Substitutions in a nanobody against an RsmD family RNA methyltransferase

The target was an RsmD family RNA methyltransferase from Comamonadaceae: SRVRETLFNWLGQDLTGLRCVDAFAGTGALGLEAASRGAVEVVLVEQDSALLANLSRTVTKLKATGVRVERGDGVAALRQRAGQGFDVVFLDPPFADAQNETLVLSALAAARQAIGVEGLVYLEAPRPWLDDELATLGLQLHRQGKAGAVAFHLLRPLPAQ

The starting binder was a nanobody of 122 residues: QVQLQESGGGLVQAGGSLRLSCAAAGRTLSDYVVGWFRQAPGKEREFVGTMLMSSGSTYYADSVKGRFIISRDNAKNTVYLQMNSLKPEDTAVYYCAAFPLSSGGGITKDYWGQGTQVTVSS

Backbone model:
């Protein structure tokens, strides 16, 4: 999609050596693109059984080494990875779930703890998230854009003290 | 049903290049993973590379990364394997395969071509 093209222009052509989590993987579009660009570890987290079955088949047929499919809640999966220093976390929850601002806040907080000091968090949401509210989560805008009803954001950690 | 036909194989000197084609008939490949595999005499078939046809994302075996490039022409329902900097160890029969992704609750069949010979002389 156009949003996906923009995101990967921002991230760059070569993600060699990077570690990524796609917390609301769906079809795996974001995480699988990162793997195609060289990411060495990509975790695709999904709760829905039908989507999980399709993801697992896709990863197997692609021979996408370094990509793992994990059943579970995306926020919980990120919390379990707190302090592990991931390079990119993708937060693209289903649109109805992205309107639940408690869910989005929880996901952003968990993502902040999962990334390293140079890591990035990608967020798609039905409204723009702004620096004032992101700062309370230890995050700041690096890039942002809008396509139709979707606001998309690339976020980085606020520097520690 | 999908029918796959590879072409473009032949004899080439080490360091040279070849482009293989995998033409599909029967259905468009938009909901498939298309892969290239190869089998040298006396060896098991090995993975070369794949493309996720919905996005164009590609994945390669370590032994061919940087030398082989998968591309496609959707209008011709064809996937290509550009093989550069060929080595004698690249000598093999090359196969393309199409793996349907939307298995839902039904059983889906993987489709394989007949193969095309690539011979790299030193």
């Amino acid at each position: 999609s156009r949003v996906r093209e923009t995101l990967f222009n921002w991230l760059g052509q070569d993600l060699t050596g990077l570690r990524c989590v796609d917390a609301f993987a769906g079809t795996g579009a974001l995480g699988l693109e990162a793997a195609s660009r060289g990411a060495v570890e990509v975790v695709l987290v999904e709760q829905d059984s039908a989507l999980l079955a399709n993801l697992s088949r896709t990863v197997t047929k692609l021979k996408a080494t370094g990509v793992r499919v994990e059943r579970g809640d995306g926020v919980a999966a990120l919390r379990q990875r707190a302090g592990q220093g991931f390079d990119v976390v993708f937060l693209d929850p289903p649109f109805a779930d992205a309107q639940n601002e408690t869910l989005v806040l929880s996901a952003l907080a968990a993502a902040r703890q999962a990334i390293g000091v140079e890591g990035l968090v990608y967020l798609e949401a039905p409204r723009p998230w702004l620096d004032d509210e992101l700062a309370t989560l230890g995050l700041q805008l690096h890039r942002q854009g809008k396509a139709g009803a979707v606001a998309f954001h690339l976020l980085r950690p606020l520097p520690a003290q | 049903q999908v029918q796959l036909q590879e072409s473009g194989g032949g004899l080439v000197q080490a360091g040279g290049s070849l482009r293989l084609s995998c033409a599909a008939a029967g259905r468009t490949l938009s909901d498939y993973v298309v892969g290239w595999f190869r089998q040298a005499p006396g060896k098991e078939r090995e993975f070369v590379g794949t493309m996720l046809m919905s996005s164009g994302s590609t994945y390669y075996a370590d032994s061919v990364k940087g030398r082989f490039i998968i591309s496609r022409d959707n209008a011709k329902n064809t996937v290509y394997l550009q093989m550069n900097s060929l080595k004698p160890e690249d000598t093999a029969v090359y196969y393309c395969a199409a793996f349907p992704l939307s298995s839902g609750g039904g059983i889906t069949k993987d489709y394989w071509g007949q193969g095309t010979q690539v011979t790299v002389s030193s």

The site was mostly helical. Target Leu32, Ala35, Leu62 and Ala64 offered nonpolar surface, accompanied by polar Ser36 and Thr58 and charged Glu33, Arg57, Lys61 and Lys63. The binder's CDR2 reached both Leu32 to Ser36 and the area around Leu62, CDR1 met Lys61 and Leu62, and CDR3 lay along the helix bearing Arg57 and Lys61. Numbering is sequential along each chain and follows no antibody scheme. All structures and effects on binding were computed, not measured.

The first variant, Y59M, replaced a CDR2 tyrosine that lay against target Ala35, Ser36, Leu62 and Ala64 and hydrogen bonded to the backbone of Leu32. It was predicted to be strongly deleterious and gave no reliable binding pose. Methionine is hydrophobic, but its flexible chain probably could not stand in for a broad, flat ring.

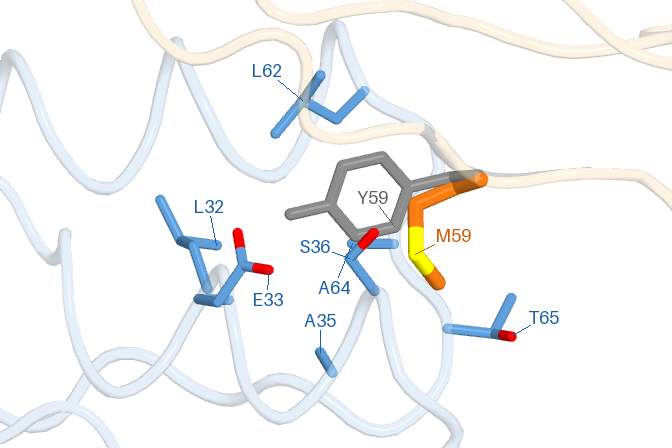
Y59M near target Leu32, Ala35, Ser36, Leu62 and Ala64, with the old side chain gray, the new one orange and target residues blue. Here and below, any dashes link polar atoms that lie close in one sampled model; some don't hold up in repeat predictions, and the text doesn't count them.

In CDR3, L101T changed a leucine that rested on target Thr58. The modelled interface deteriorated sharply, and the binder could no longer be placed with confidence. The shorter, branched threonine may have failed to reproduce leucine's fit against the helix.

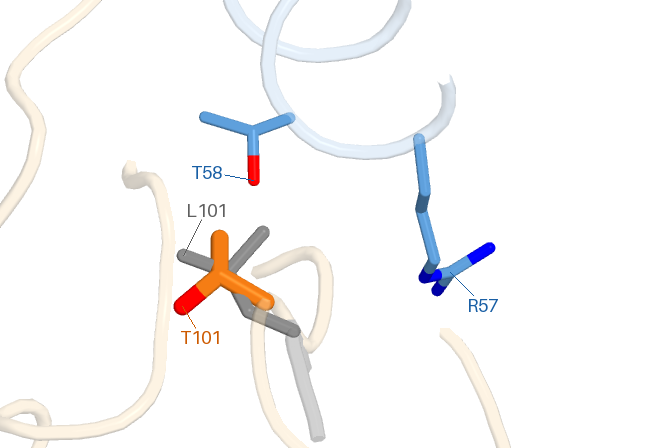
L101T beside target Arg57 and Thr58.

Y59E returned to the CDR2 tyrosine that spanned target Leu32 and Leu62, this time introducing an acid. The variant was expected to be a much weaker binder, and its pose was uncertain. Glutamate removed the ring and would have brought a charge onto largely nonpolar surface, either of which could account for the loss.

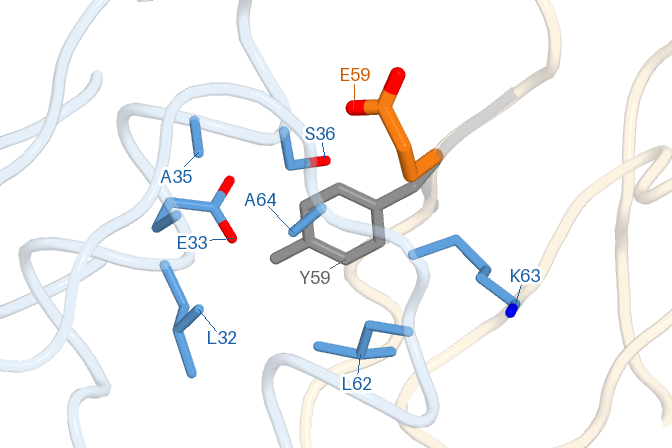
Y59E among target Leu32, Glu33, Ala35, Ser36, Leu62 and Ala64.

V33G removed the CDR1 side chain that touched target Lys61 and Leu62. This was predicted to diminish binding greatly, and no dependable complex emerged. Valine probably filled a space beside the leucine and the hydrocarbon stem of the lysine, which glycine would leave empty.

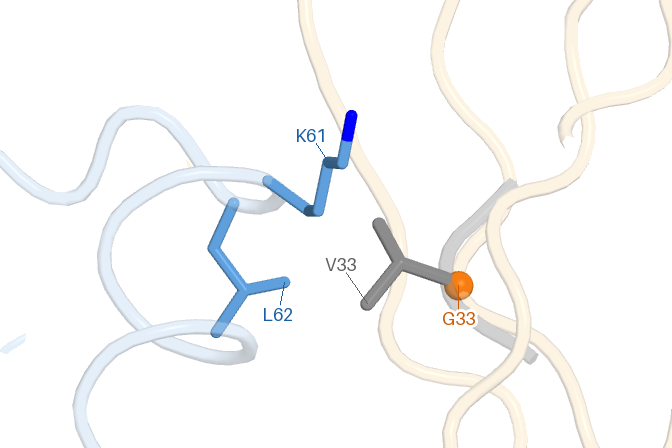
V33G next to target Lys61 and Leu62.

P100T altered a CDR3 proline whose backbone hydrogen bonded to target Arg57. The predicted effect was severely deleterious, with the binder's position left unresolved. Threonine has the same backbone carbonyl, so the likely loss was the restraint of the proline ring, which may have held that group toward the arginine.

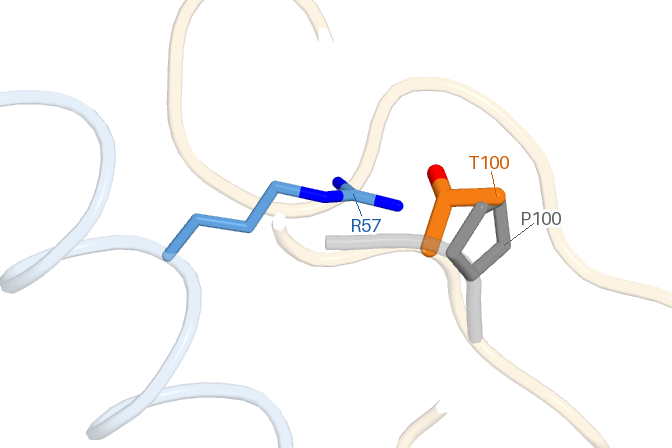
P100T with target Arg57.

Next door, F99R exchanged the phenylalanine lying against target Lys61 for arginine. Predicted binding fell steeply, and the model settled on no convincing arrangement. Besides giving up aromatic packing, the substitution would have put a positive charge near target Lys61 and Arg57, making repulsion a plausible cause.

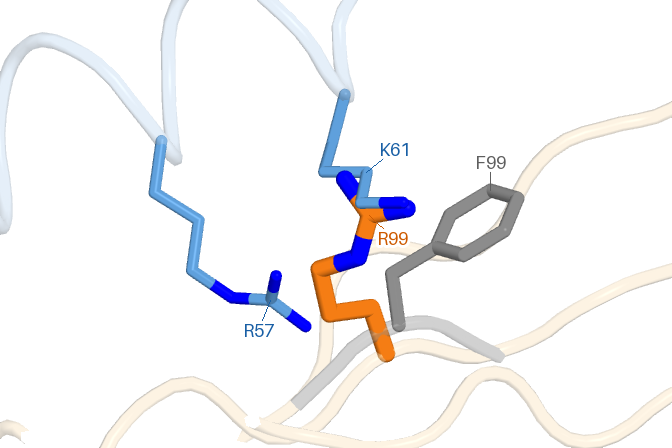
F99R near target Arg57 and Lys61.

V33L enlarged the CDR1 valine that contacted target Lys61 and Leu62 while keeping it hydrophobic. The modelled interface deteriorated badly, leaving no trustworthy contacts to inspect. Together with the glycine result, this suggested a closely fitted space in which valine's size and shape mattered.

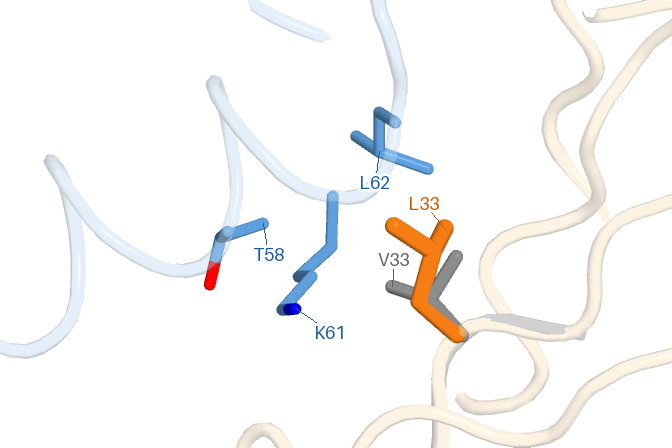
V33L beside target Thr58, Lys61 and Leu62.

L101I swapped the CDR3 leucine on target Thr58 for its isomer. A far weaker binder was expected, and no pose was well supported. Since isoleucine matches leucine in size and is similarly hydrophobic, polarity seemed an incomplete explanation for the earlier threonine result. Both replacements branch at the beta carbon, which may have disturbed the loop or its fit to the helix.

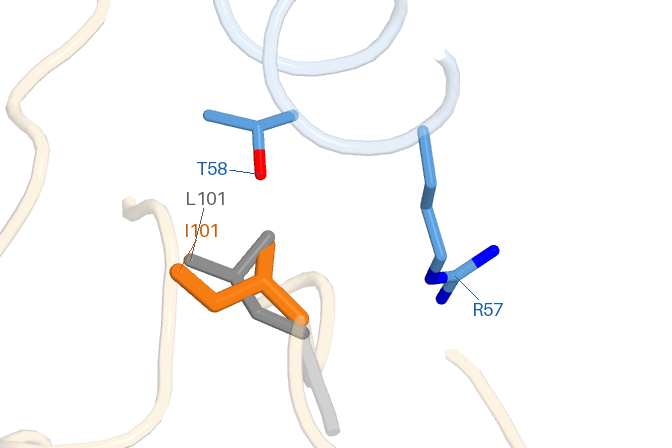
L101I next to target Arg57 and Thr58.

T50Q lengthened a CDR2 threonine that both touched target Leu62 and hydrogen bonded to its backbone. It was predicted to be highly deleterious, and the binding geometry became uncertain. Glutamine can also donate a hydrogen bond, but its amide probably reached too far for so close an approach.

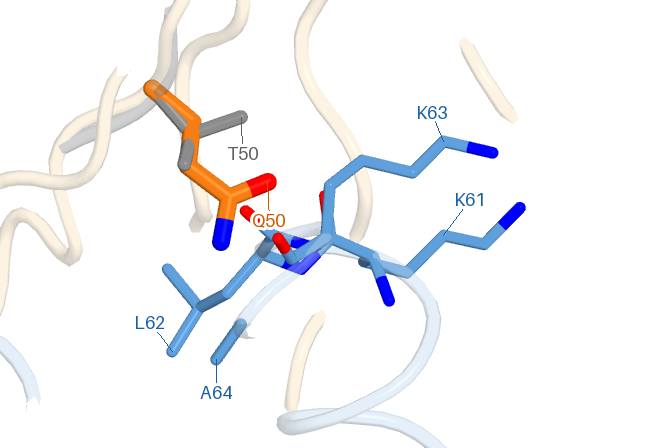
T50Q with target Lys61, Leu62, Lys63 and Ala64.

T58P put proline in place of the binder's CDR2 Thr58, whose backbone hydrogen bonded to target Ser36. The substitution was predicted to be beneficial, and this variant replaced the starting design as the parent. Pro58 kept the same backbone bond, so the contacts alone did not explain the gain. Proline may have steadied the segment in a conformation already suited to the target.

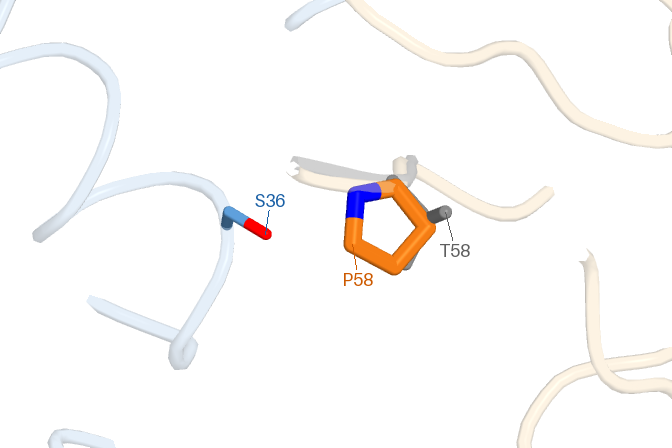
T58P beside target Ser36.

On that parent, S102R placed a long, charged side chain at a CDR3 serine that only grazed target Asn54. It was predicted to diminish binding severely, with no credible pose. The slight original contact offered little explanation, although arginine may have been too bulky or been repelled by the basic residues along this target helix.

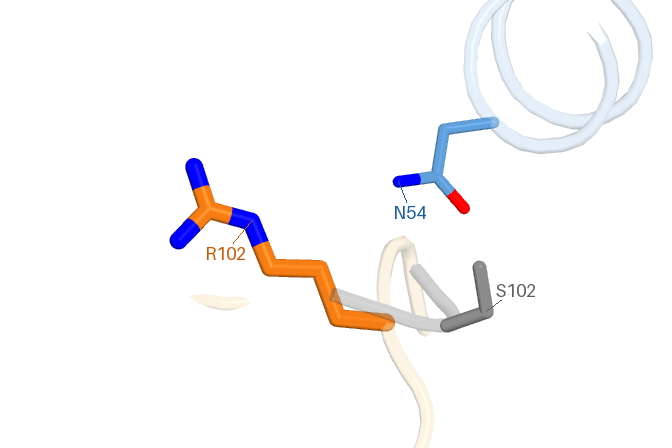
S102R near target Asn54.

P100Q tried glutamine at the CDR3 proline whose backbone bonded to target Arg57. The modelled interface deteriorated greatly, and the binder's placement was again unreliable. Two differently shaped replacements had now fared alike, supporting the inference that proline's hold on the loop mattered.

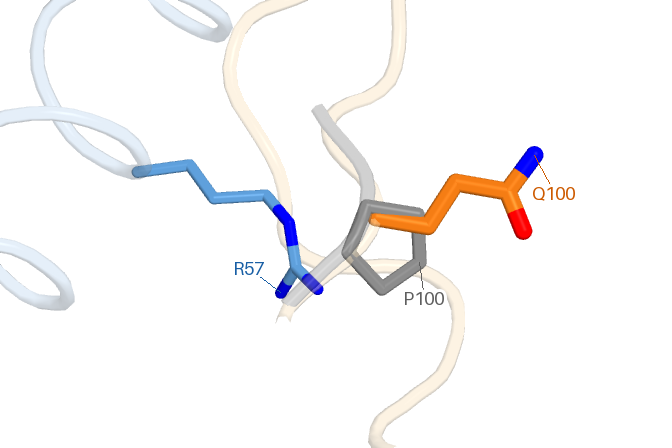
P100Q with target Arg57.

S57K introduced lysine at the CDR2 serine that hydrogen bonded to target Glu33. The variant was expected to be a much weaker binder than the parent. Although the opposite charges might have paired, no confident complex was obtained. A serine within hydrogen bonding distance implies a narrow gap, which probably could not accommodate lysine.

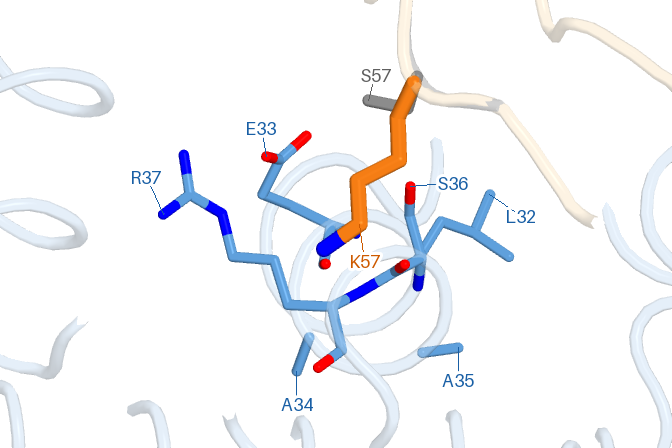
S57K beside target residues Leu32 through Arg37, including Glu33.

Y59F removed the hydroxyl from the CDR2 tyrosine, which bonded to the backbone of target Leu32 and contacted Ala35, Ser36, Leu62 and Ala64. This was predicted to boost binding and was carried forward with T58P. Phe59 retained the ring's contacts and now packed against target Leu32 in place of the hydrogen bond. In CDR3, the backbone of binder Ser103 also gained a hydrogen bond to target Asn54. Set beside methionine and glutamate, the result pointed to the aromatic ring as the important feature. The hydroxyl may not have repaid the cost of leaving water, though the new CDR3 bond could also have contributed.

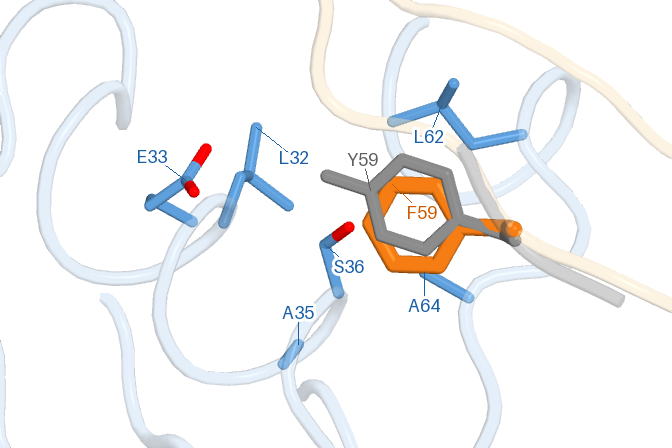
Y59F among target Leu32, Ala35, Ser36, Leu62 and Ala64.

L52Q put an amide at the CDR2 leucine that, in this parent, lay against target Leu62. It was predicted to be strongly deleterious, yielded no reliable pose and was not kept. A polar group probably suited the nonpolar cluster around Leu62 poorly.

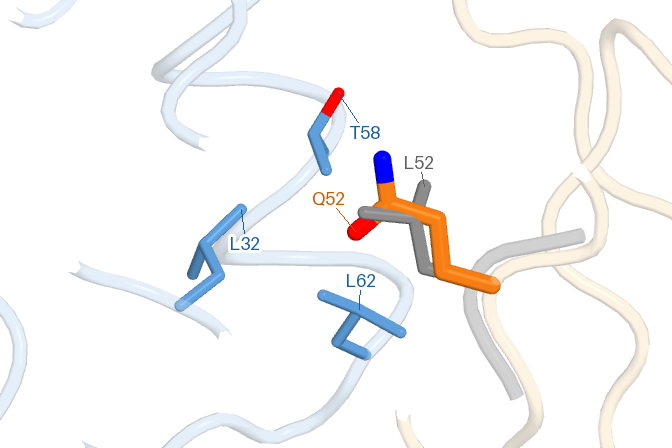
L52Q near target Leu32, Thr58 and Leu62.

The best design overall was T58P/Y59F, which had a confidently modelled interface and was expected to be a much stronger binder than the starting nanobody: QVQLQESGGGLVQAGGSLRLSCAAAGRTLSDYVVGWFRQAPGKEREFVGTMLMSSGSPFYADSVKGRFIISRDNAKNTVYLQMNSLKPEDTAVYYCAAFPLSSGGGITKDYWGQGTQVTVSS

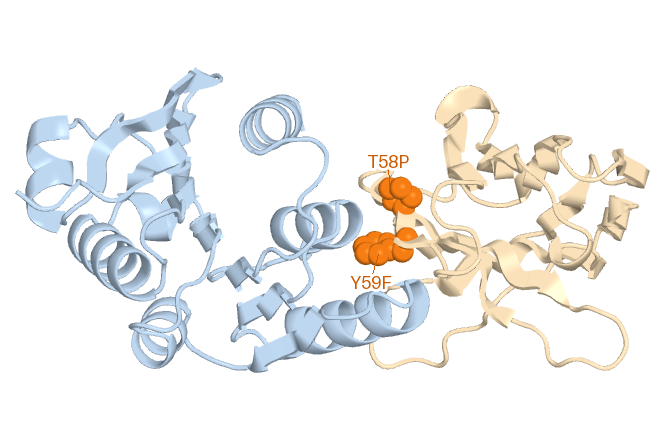
The final complex, with the target pale blue, the binder pale orange and the side chains of Pro58 and Phe59 as orange spheres.

Taken together, the predictions favored close nonpolar packing around target Leu62, supplied by the binder's Val33, Thr50, Leu52 and an aromatic ring at position 59, where phenylalanine did best. They favored short polar side chains for close hydrogen bonds, from binder Thr50 to the backbone of target Leu62 and from binder Ser57 to target Glu33. Proline was preferred at binder positions 58 and 100, whose backbones bonded to target Ser36 and Arg57. In CDR3, Phe99 suited target Lys61 and Leu101 suited target Thr58. The final model also retained salt bridges from binder Asp110 to target Arg57 and Lys61, and framework Phe47 against target Lys63, although neither binder position was varied.

The predictions disfavored polar or charged replacements for the packing residues, long basic side chains at binder positions 57, 99 and 102, and loss of Pro100. Even conservative changes of shape at Val33 and Leu101 were costly in the models, so hydrophobicity without the matching fit appeared insufficient at this site.